Side-chain changes in a nanobody against a Legionella coiled coil protein

The target was a coiled coil protein from Legionella, possibly a single domain of it, and the binder was a nanobody. Every structure and binding effect described here was predicted by computer, not measured.

Target sequence: MNNASDNQSQEELTHFDERTPQSIIQLDRKLREMKSEVEMKLNDPSSYTGDDKEVYFQKLAKLSEEINEAIKSLEALVKMVDIQDEEFKKDFYESDVMKEFNESVTKSFDKLPE

Starting nanobody: EVQLVESGGGLVQAGGSLRLSCAASGFTSIDILSGWYRQAPGKQRVVVASISSGGSTKYPDSVKGRFTISRDNAKNTVYLQMNSLKPEDTAVYYCAKWTASGLPTLHWGQGTQVTVSS

Computed backbone of the complex, before any changes:
């Protein structure tokens, strides 16, 4: 009765397989780079010397949550698409929606607070 | 916050048709992708239709030609027209929407049951 949930809570990050498009792999890397940068800043609040320290860290915490959700969202999308036929998979990964997803992440990465 | 509510499911005989609706409430998020997914008992949830912000649609071979996704932006509603239904189409159908006002976020509805009897 409890067996299914234990595997999910302990598992290392699922690697994309060798057939996963490079654009998806690069998008995942961008998200994880953003996560690492935000968490480093959150873990060293004394290094921030700018104005409105409380507002700054509230924005970082919210961004950290959004990054985590985006990572989960990308993994969920890839998993659901990977069990489709190969023609669907290729068309989906090359679609304008995946381009828009990548652009949204890139814009958010460029706006990370210094 | 975006909320998604599916409707239109039910019991139908093989060869029949159903139209599912997904009404979205909450707003201001940019709609990147809307889709319909289904999950049969004991199986993984799979995509059966998608429609992008630009209106491009995609379908897996198992439903291509039988299912049509469409969107009514004025009503903030996404539809799935299902024709020539087969017992294999029996599942809980979920709408999903990927939105961004920052990083993309996936939202799900609660699902609607579709049962196709032979």

Residues are numbered sequentially along each chain, not by an antibody scheme. In the starting model, the nanobody lay against a largely helical surface. Its CDR3 loop set Trp98 against target Ser73, Leu77 and Phe101, with binder Leu103 and Pro104 packed nearby. In CDR1, Ile32 and Leu33 both met target Val97, while CDR2 reached target Phe88, Asp91 and Glu100. The framework also took part, along the target stretch from Met80 to Phe88.

Each candidate was made from, and compared with, the best design so far, called the reference. The starting nanobody was the first reference.

1. The first candidate combined Ile32Asn in CDR1 with Leu103Asn in CDR3. Ile32 had rested on target Val97 and Glu100, and Leu103 on target Met34, Glu66, Ile67, Val105 and Ser108. The prediction was that the pair reduced binding, and it was set aside. No reliable binding pose emerged. Putting polar amides against partly nonpolar surfaces probably cost packing, though either change could have been responsible.

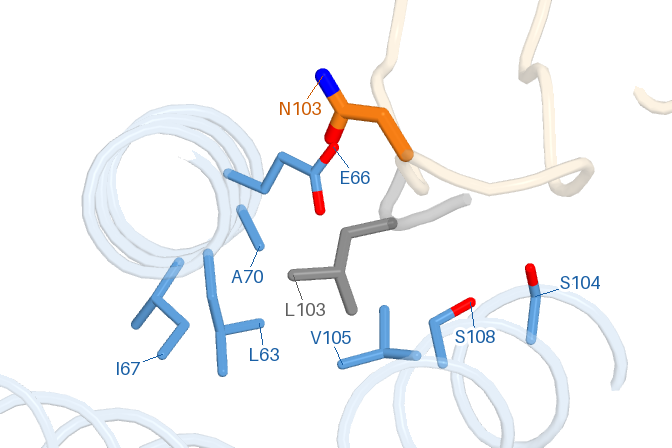
Leu103Asn near target Glu66, Ile67 and Val105, with the old side chain gray, the new one orange and target residues blue. Only one of the repeated predictions is pictured each time, with dashes for its possible hydrogen bonds; some don't hold up in repeat predictions, and the text doesn't count them.

2. Next came Leu33Ile in CDR1 and Thr105Ile in CDR3. Leu33 had contacted target Phe92 and Val97, whereas Thr105 had only grazed target Ser73. Following these changes, the target was predicted to be bound far better than by the reference, and this candidate took its place. Ile33 kept the Val97 contact, and Ile105 lay against target Glu69. The pose shifted, with binder Tyr37 moving from target Met80 to Val81 and binder Gln44 forming a hydrogen bond to the backbone of target Lys79. Isoleucine may have suited the nonpolar stem of Glu69, but neither change was tested alone.

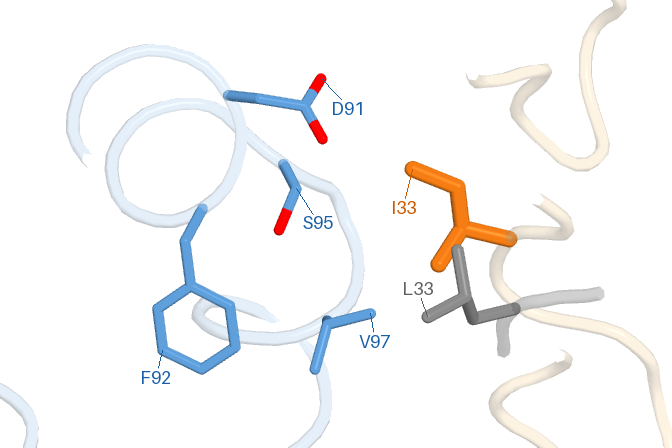
Leu33Ile beside target Asp91, Phe92, Ser95 and Val97.

3. This candidate paired the reversal Ile33Leu with Leu106Asp in CDR3. Ile33 had touched target Val97, while Leu106 had lain against target Ser73 and Leu77, its backbone hydrogen-bonded to Ser73. Judged against the reference, the candidate's modelled hold on the target was looser, so it was dropped. In a different pose, Leu33 met target Leu77 and Phe101, while Asp106 added a hydrogen bond to Ser73 but lost Leu77. A charge near that nonpolar residue may have been costly, although the reversal could also have mattered.

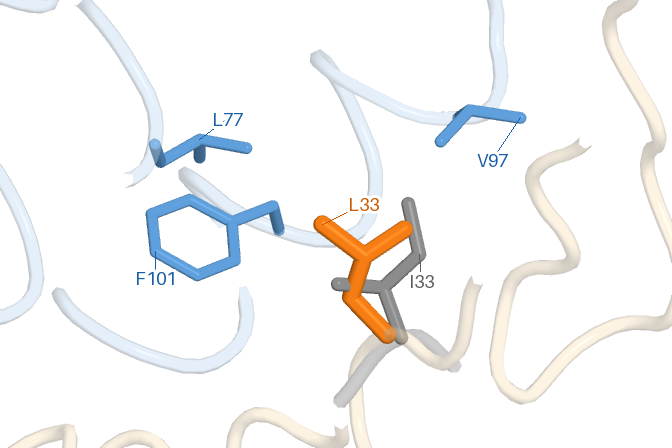
Ile33Leu near target Leu77, Val97 and Phe101, with the old binder laid onto the new pose.

4. Ile32Leu and Ile33Ala altered neighboring CDR1 positions. Ile32 had spanned target Asp96, Val97 and Glu100, with Ile33 also on Val97. Together, the substitutions were neutral with respect to predicted affinity, and the reference stood. Leu32 made no consistent contact, while the small Ala33 still reached Val97. The pose shifted and the framework traded contacts, with binder Tyr37 returning to target Met80. That rearrangement may have offset what CDR1 gave up.

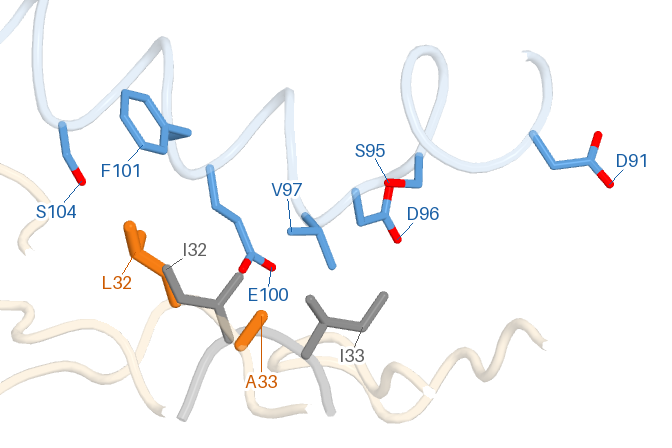
Ile32Leu and Ile33Ala with target Asp96, Val97, Glu100 and their neighbors.

5. Leu103His changed a CDR3 residue that had nestled among target Glu66, Ile67, Ala70, Ser104 and Val105. With this change, the computed affinity fell sharply, and leucine was retained. The candidate could not be placed on the target with confidence. Histidine's flat, polar ring probably fitted poorly into a site lined in part by aliphatic side chains.

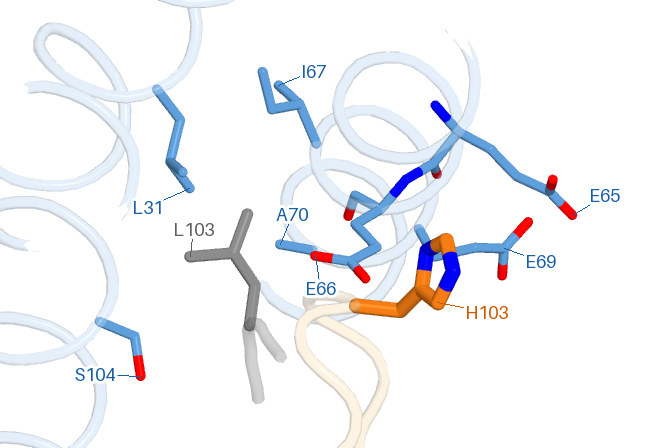
Leu103His laid onto the earlier design's pose, near target Glu66, Ile67, Ala70 and Ser104.

6. Ser53Phe in CDR2 was tried with Pro104Gly in CDR3. Ser53 had only brushed target Asp96, while Pro104 had sat against target Glu100 and Phe101. The prediction was reduced binding, and neither change was kept. The nanobody adopted another pose, with Phe53 on target Asp91 and Gly104 just skimming target Ala70, Ser73 and Phe101. Losing proline's ring plausibly removed both packing surface and loop stiffness, but the bulky Phe53 may have contributed.

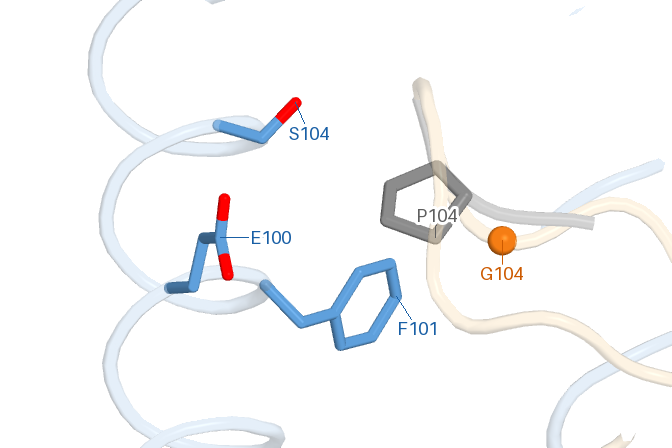
Pro104Gly beside target Glu100, Phe101 and Ser104.

7. Ser53Tyr was combined with Trp98Val. Ser53 had been at the edge of target Asp96, whereas Trp98 in CDR3 had covered target Ser73, Phe92, Val97 and Phe101. Following these changes, the target was expected to be bound less well than by the reference, which stayed in place. The pose shifted, Tyr53 found no lasting partner, and Val98 scarcely reached target Leu77 and Phe101. Valine was probably too small for this hydrophobic patch, although its effect was not isolated.

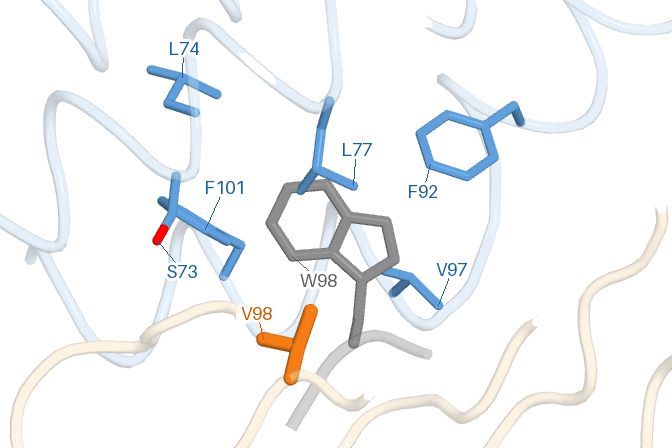
Trp98Val among target Ser73, Leu77, Phe92, Val97 and Phe101.

8. Leu103Arg and Pro104Phe changed adjacent CDR3 residues. Leu103 had occupied the site around target Ile67, Ala70 and Val105, and Pro104 had met target Glu100 and Phe101. Compared with the reference, the predicted hold on the target was far looser, and the pair was discarded. Modelling gave no dependable pose. A buried charge at 103, crowding at 104, or both could have kept the loop from settling.

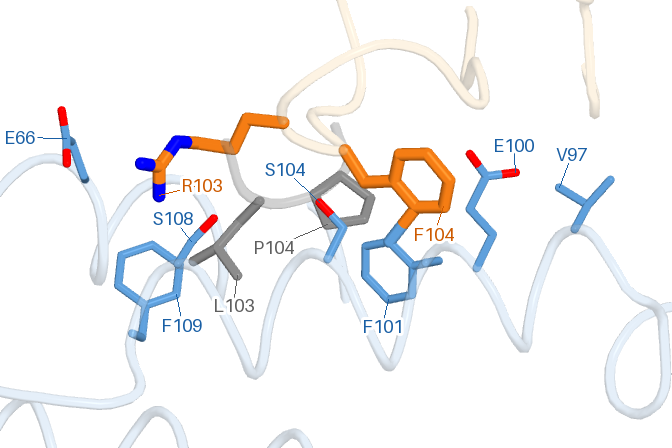
Leu103Arg and Pro104Phe near target Glu66, Glu100, Phe101 and Ser104.

9. Gly102Arg added a side chain to a CDR3 position whose contact had been a backbone hydrogen bond to target Ser104. The substitution enhanced predicted affinity, and the candidate became the reference. Arg102 preserved that bond, lay along target Leu63 and Glu66, and formed a salt bridge with Glu66, while binder Ile33 lost touch with target Val97. The gain probably came from reaching surface that glycine could not, though this comparison did not separate packing from charge.

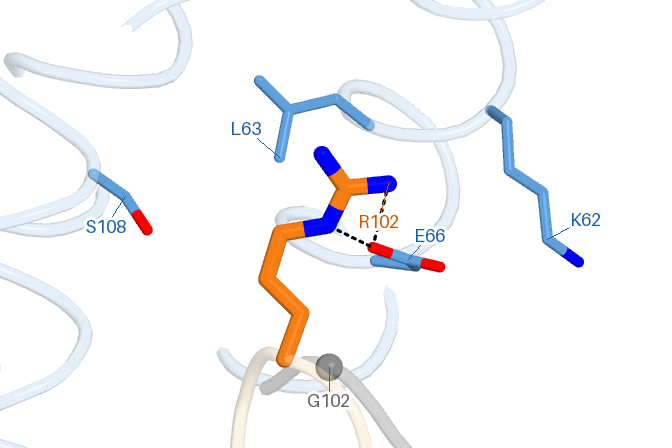
Gly102Arg with target Lys62, Leu63, Glu66 and Ser108.

10. Ile32Leu was now tested alone, where isoleucine had contacted target Asp96, Val97 and Glu100. With this change, the modelled affinity stayed about where it was, and Ile32 was kept. Leu32 held on to Val97 and Glu100, while Asp96 gained a hydrogen bond from binder Ser53. The two branched, nonpolar side chains seemed to serve about equally well here.

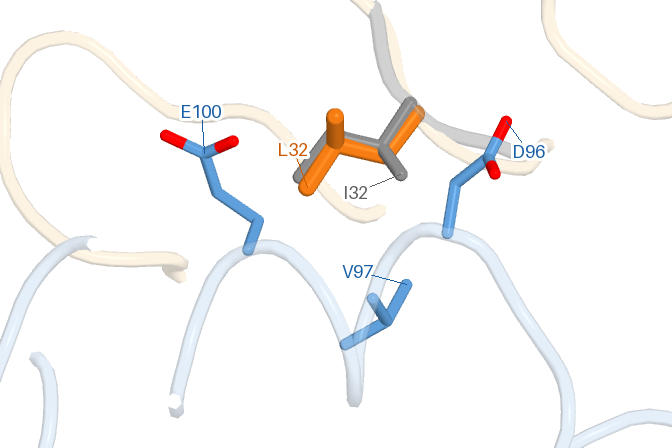
Ile32Leu beside target Asp96, Val97 and Glu100.

11. Trp98Phe exchanged one aromatic residue for another in CDR3. In the current reference, Trp98 had stretched across target Ser73, Leu77, Phe92, Val97 and Phe101. The prediction was greatly reduced binding, so tryptophan stayed. Of those partners, Phe98 retained only Val97, and binder residues 102 to 104 also lost some packing. Aromatic character alone was apparently insufficient. As the valine candidate had hinted, this patch seemed to need the breadth of tryptophan's double ring.

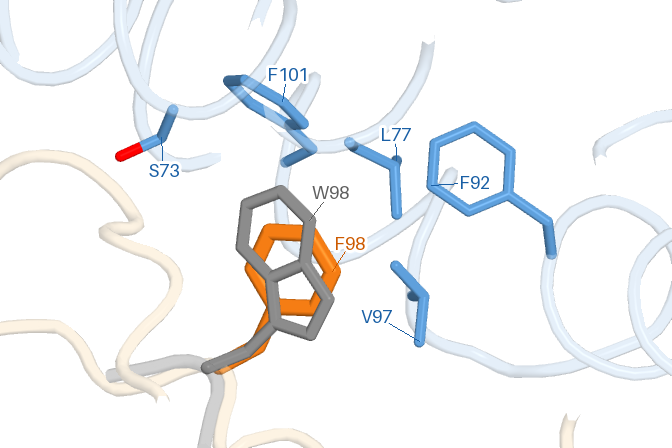
Trp98Phe among target Ser73, Leu77, Phe92, Val97 and Phe101.

12. Pro104Trp replaced the CDR3 proline that had rested on target Glu100 and Phe101. Following this change, the target was predicted to be bound far more weakly than by the reference, and proline remained. There was no trustworthy pose from which to read new contacts. Together with the glycine and phenylalanine candidates, both of which carried a second change, this suggested that the position depended on proline's compact shape or its restraint of the backbone.

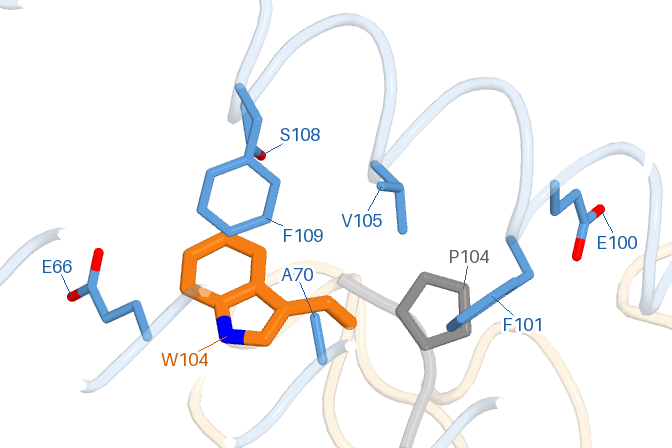
Pro104Trp near target Glu100, Phe101, Val105 and Phe109.

13. Arg102Glu reversed the charge of the CDR3 residue that had lain on target Leu63, paired with Glu66 and bonded through its backbone to Ser104. Judged against the reference, the computed hold was much looser, and the change was rejected. Glu102 sat close to the similarly charged Glu66, its backbone bonded to target Ser108 instead, and the pose shifted. Repulsion between the carboxylates, along with the lost packing, was the likely cause.

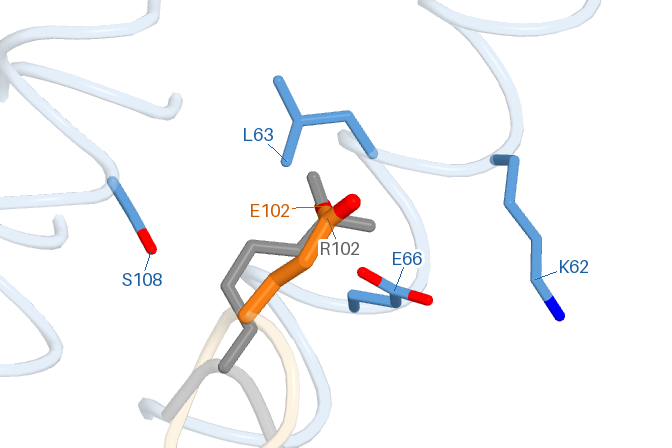
Arg102Glu with target Lys62, Leu63, Glu66 and Ser108.

14. Lys58Ala shortened a CDR2 side chain that had hydrogen-bonded to the backbone of target Lys90. The substitution strongly reduced predicted affinity and was not carried forward. Ala58 had no stable contact, and in the shifted pose binder Ile32 came away from target Asp96 and Glu100, while binder Tyr37 moved from target Val81 to Met80. Lysine may have tethered this side of the interface, with a positive charge suited to an acidic stretch of the target.

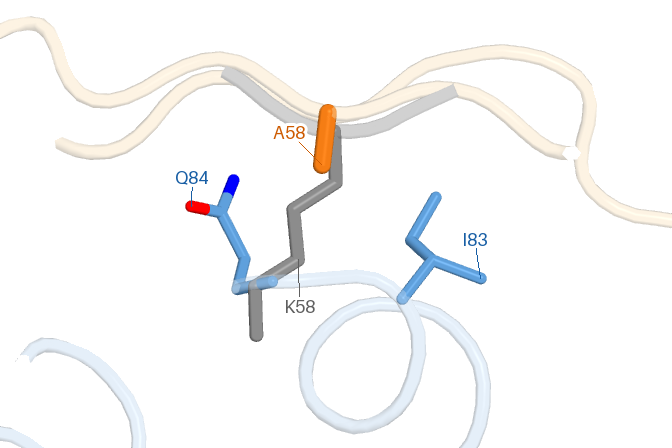
Lys58Ala with target Ile83 and Gln84, the old binder laid onto the new pose.

15. Ile32Met put an unbranched side chain in CDR1, where isoleucine had touched target Asp96, Val97 and Glu100. With this change, the expected affinity fell steeply, and the reference was unchanged. Met32 kept only Glu100, while binder Arg102 and Pro104 lost packing against target Glu66 and Glu100, respectively. Methionine's flexibility may have been a liability. The contacts did not fully explain so large a drop, since candidate 4 had lost steady contact at position 32 without a net penalty.

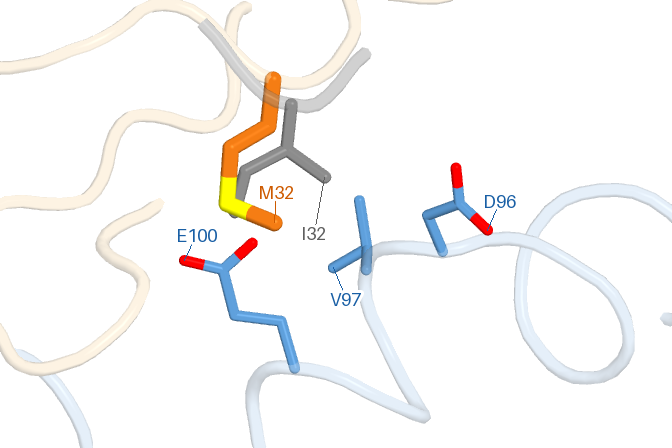
Ile32Met beside target Asp96, Val97 and Glu100.

16. Arg102Asn put a shorter, neutral side chain in CDR3, where arginine had contacted target Leu63, Glu66 and Ser104 and made the salt bridge to Glu66. The prediction was enhanced binding, and this candidate became the reference. Asn102 still lay against Leu63 and Glu66, and its backbone now hydrogen-bonded to Glu66 as well as Ser104. Glu66 also gained hydrogen bonds from binder Ser101 and the Leu103 backbone, and packed against binder Ile105 in place of Leu103. Asparagine probably let the loop settle around Glu66, forming a network worth more than the salt bridge.

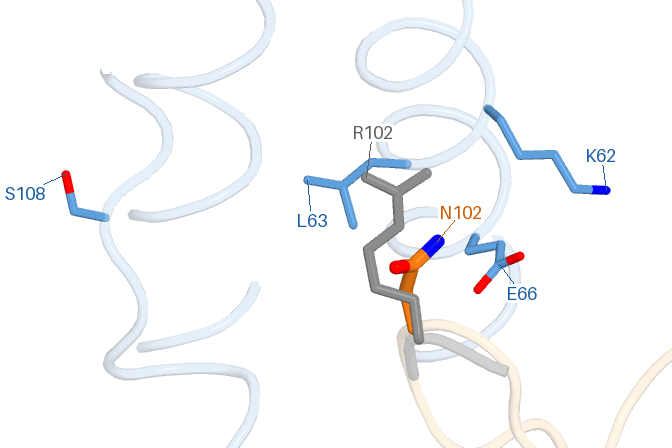
Arg102Asn with target Lys62, Leu63, Glu66 and Ser108.

Candidate 16 was the best design overall. It differed from the start by Leu33Ile, Gly102Asn and Thr105Ile, and was predicted to bind far better, with a confidently modelled interface.

Final nanobody: EVQLVESGGGLVQAGGSLRLSCAASGFTSIDIISGWYRQAPGKQRVVVASISSGGSTKYPDSVKGRFTISRDNAKNTVYLQMNSLKPEDTAVYYCAKWTASNLPILHWGQGTQVTVSS

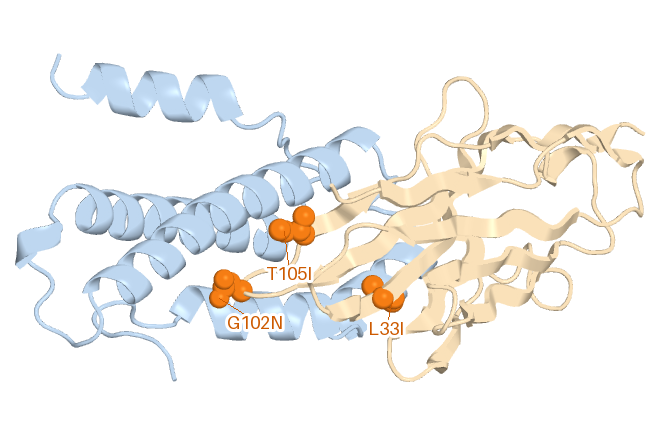
The whole final complex, with the target pale blue, the binder pale orange and the side chains that differ from the start as orange spheres.

Against this target, the predictions favored a nonpolar CDR3 core: a broad tryptophan at 98 over target Leu77, Phe92, Val97 and Phe101, a leucine at 103 beside target Ile67 and Ala70, and a compact proline at 104. Binder Ile33, Ile105 and Leu106 were supported only by paired changes. Position 102 did best with asparagine, which packed against target Leu63 while the loop hydrogen-bonded to Glu66, so a positive charge was not required.

Outside CDR3, the predictions favored isoleucine or leucine at 32 and lysine at 58, which in the final model bonded to the backbone of target Lys90 and formed a salt bridge with Glu94. The unchanged framework supplied further contacts around target Met80, Val81 and Phe88. The choices to avoid were a smaller residue at 98, an acid at 102, polar or charged groups at 103, bulky aromatics at 104, methionine at 32 and trimming Lys58 to alanine.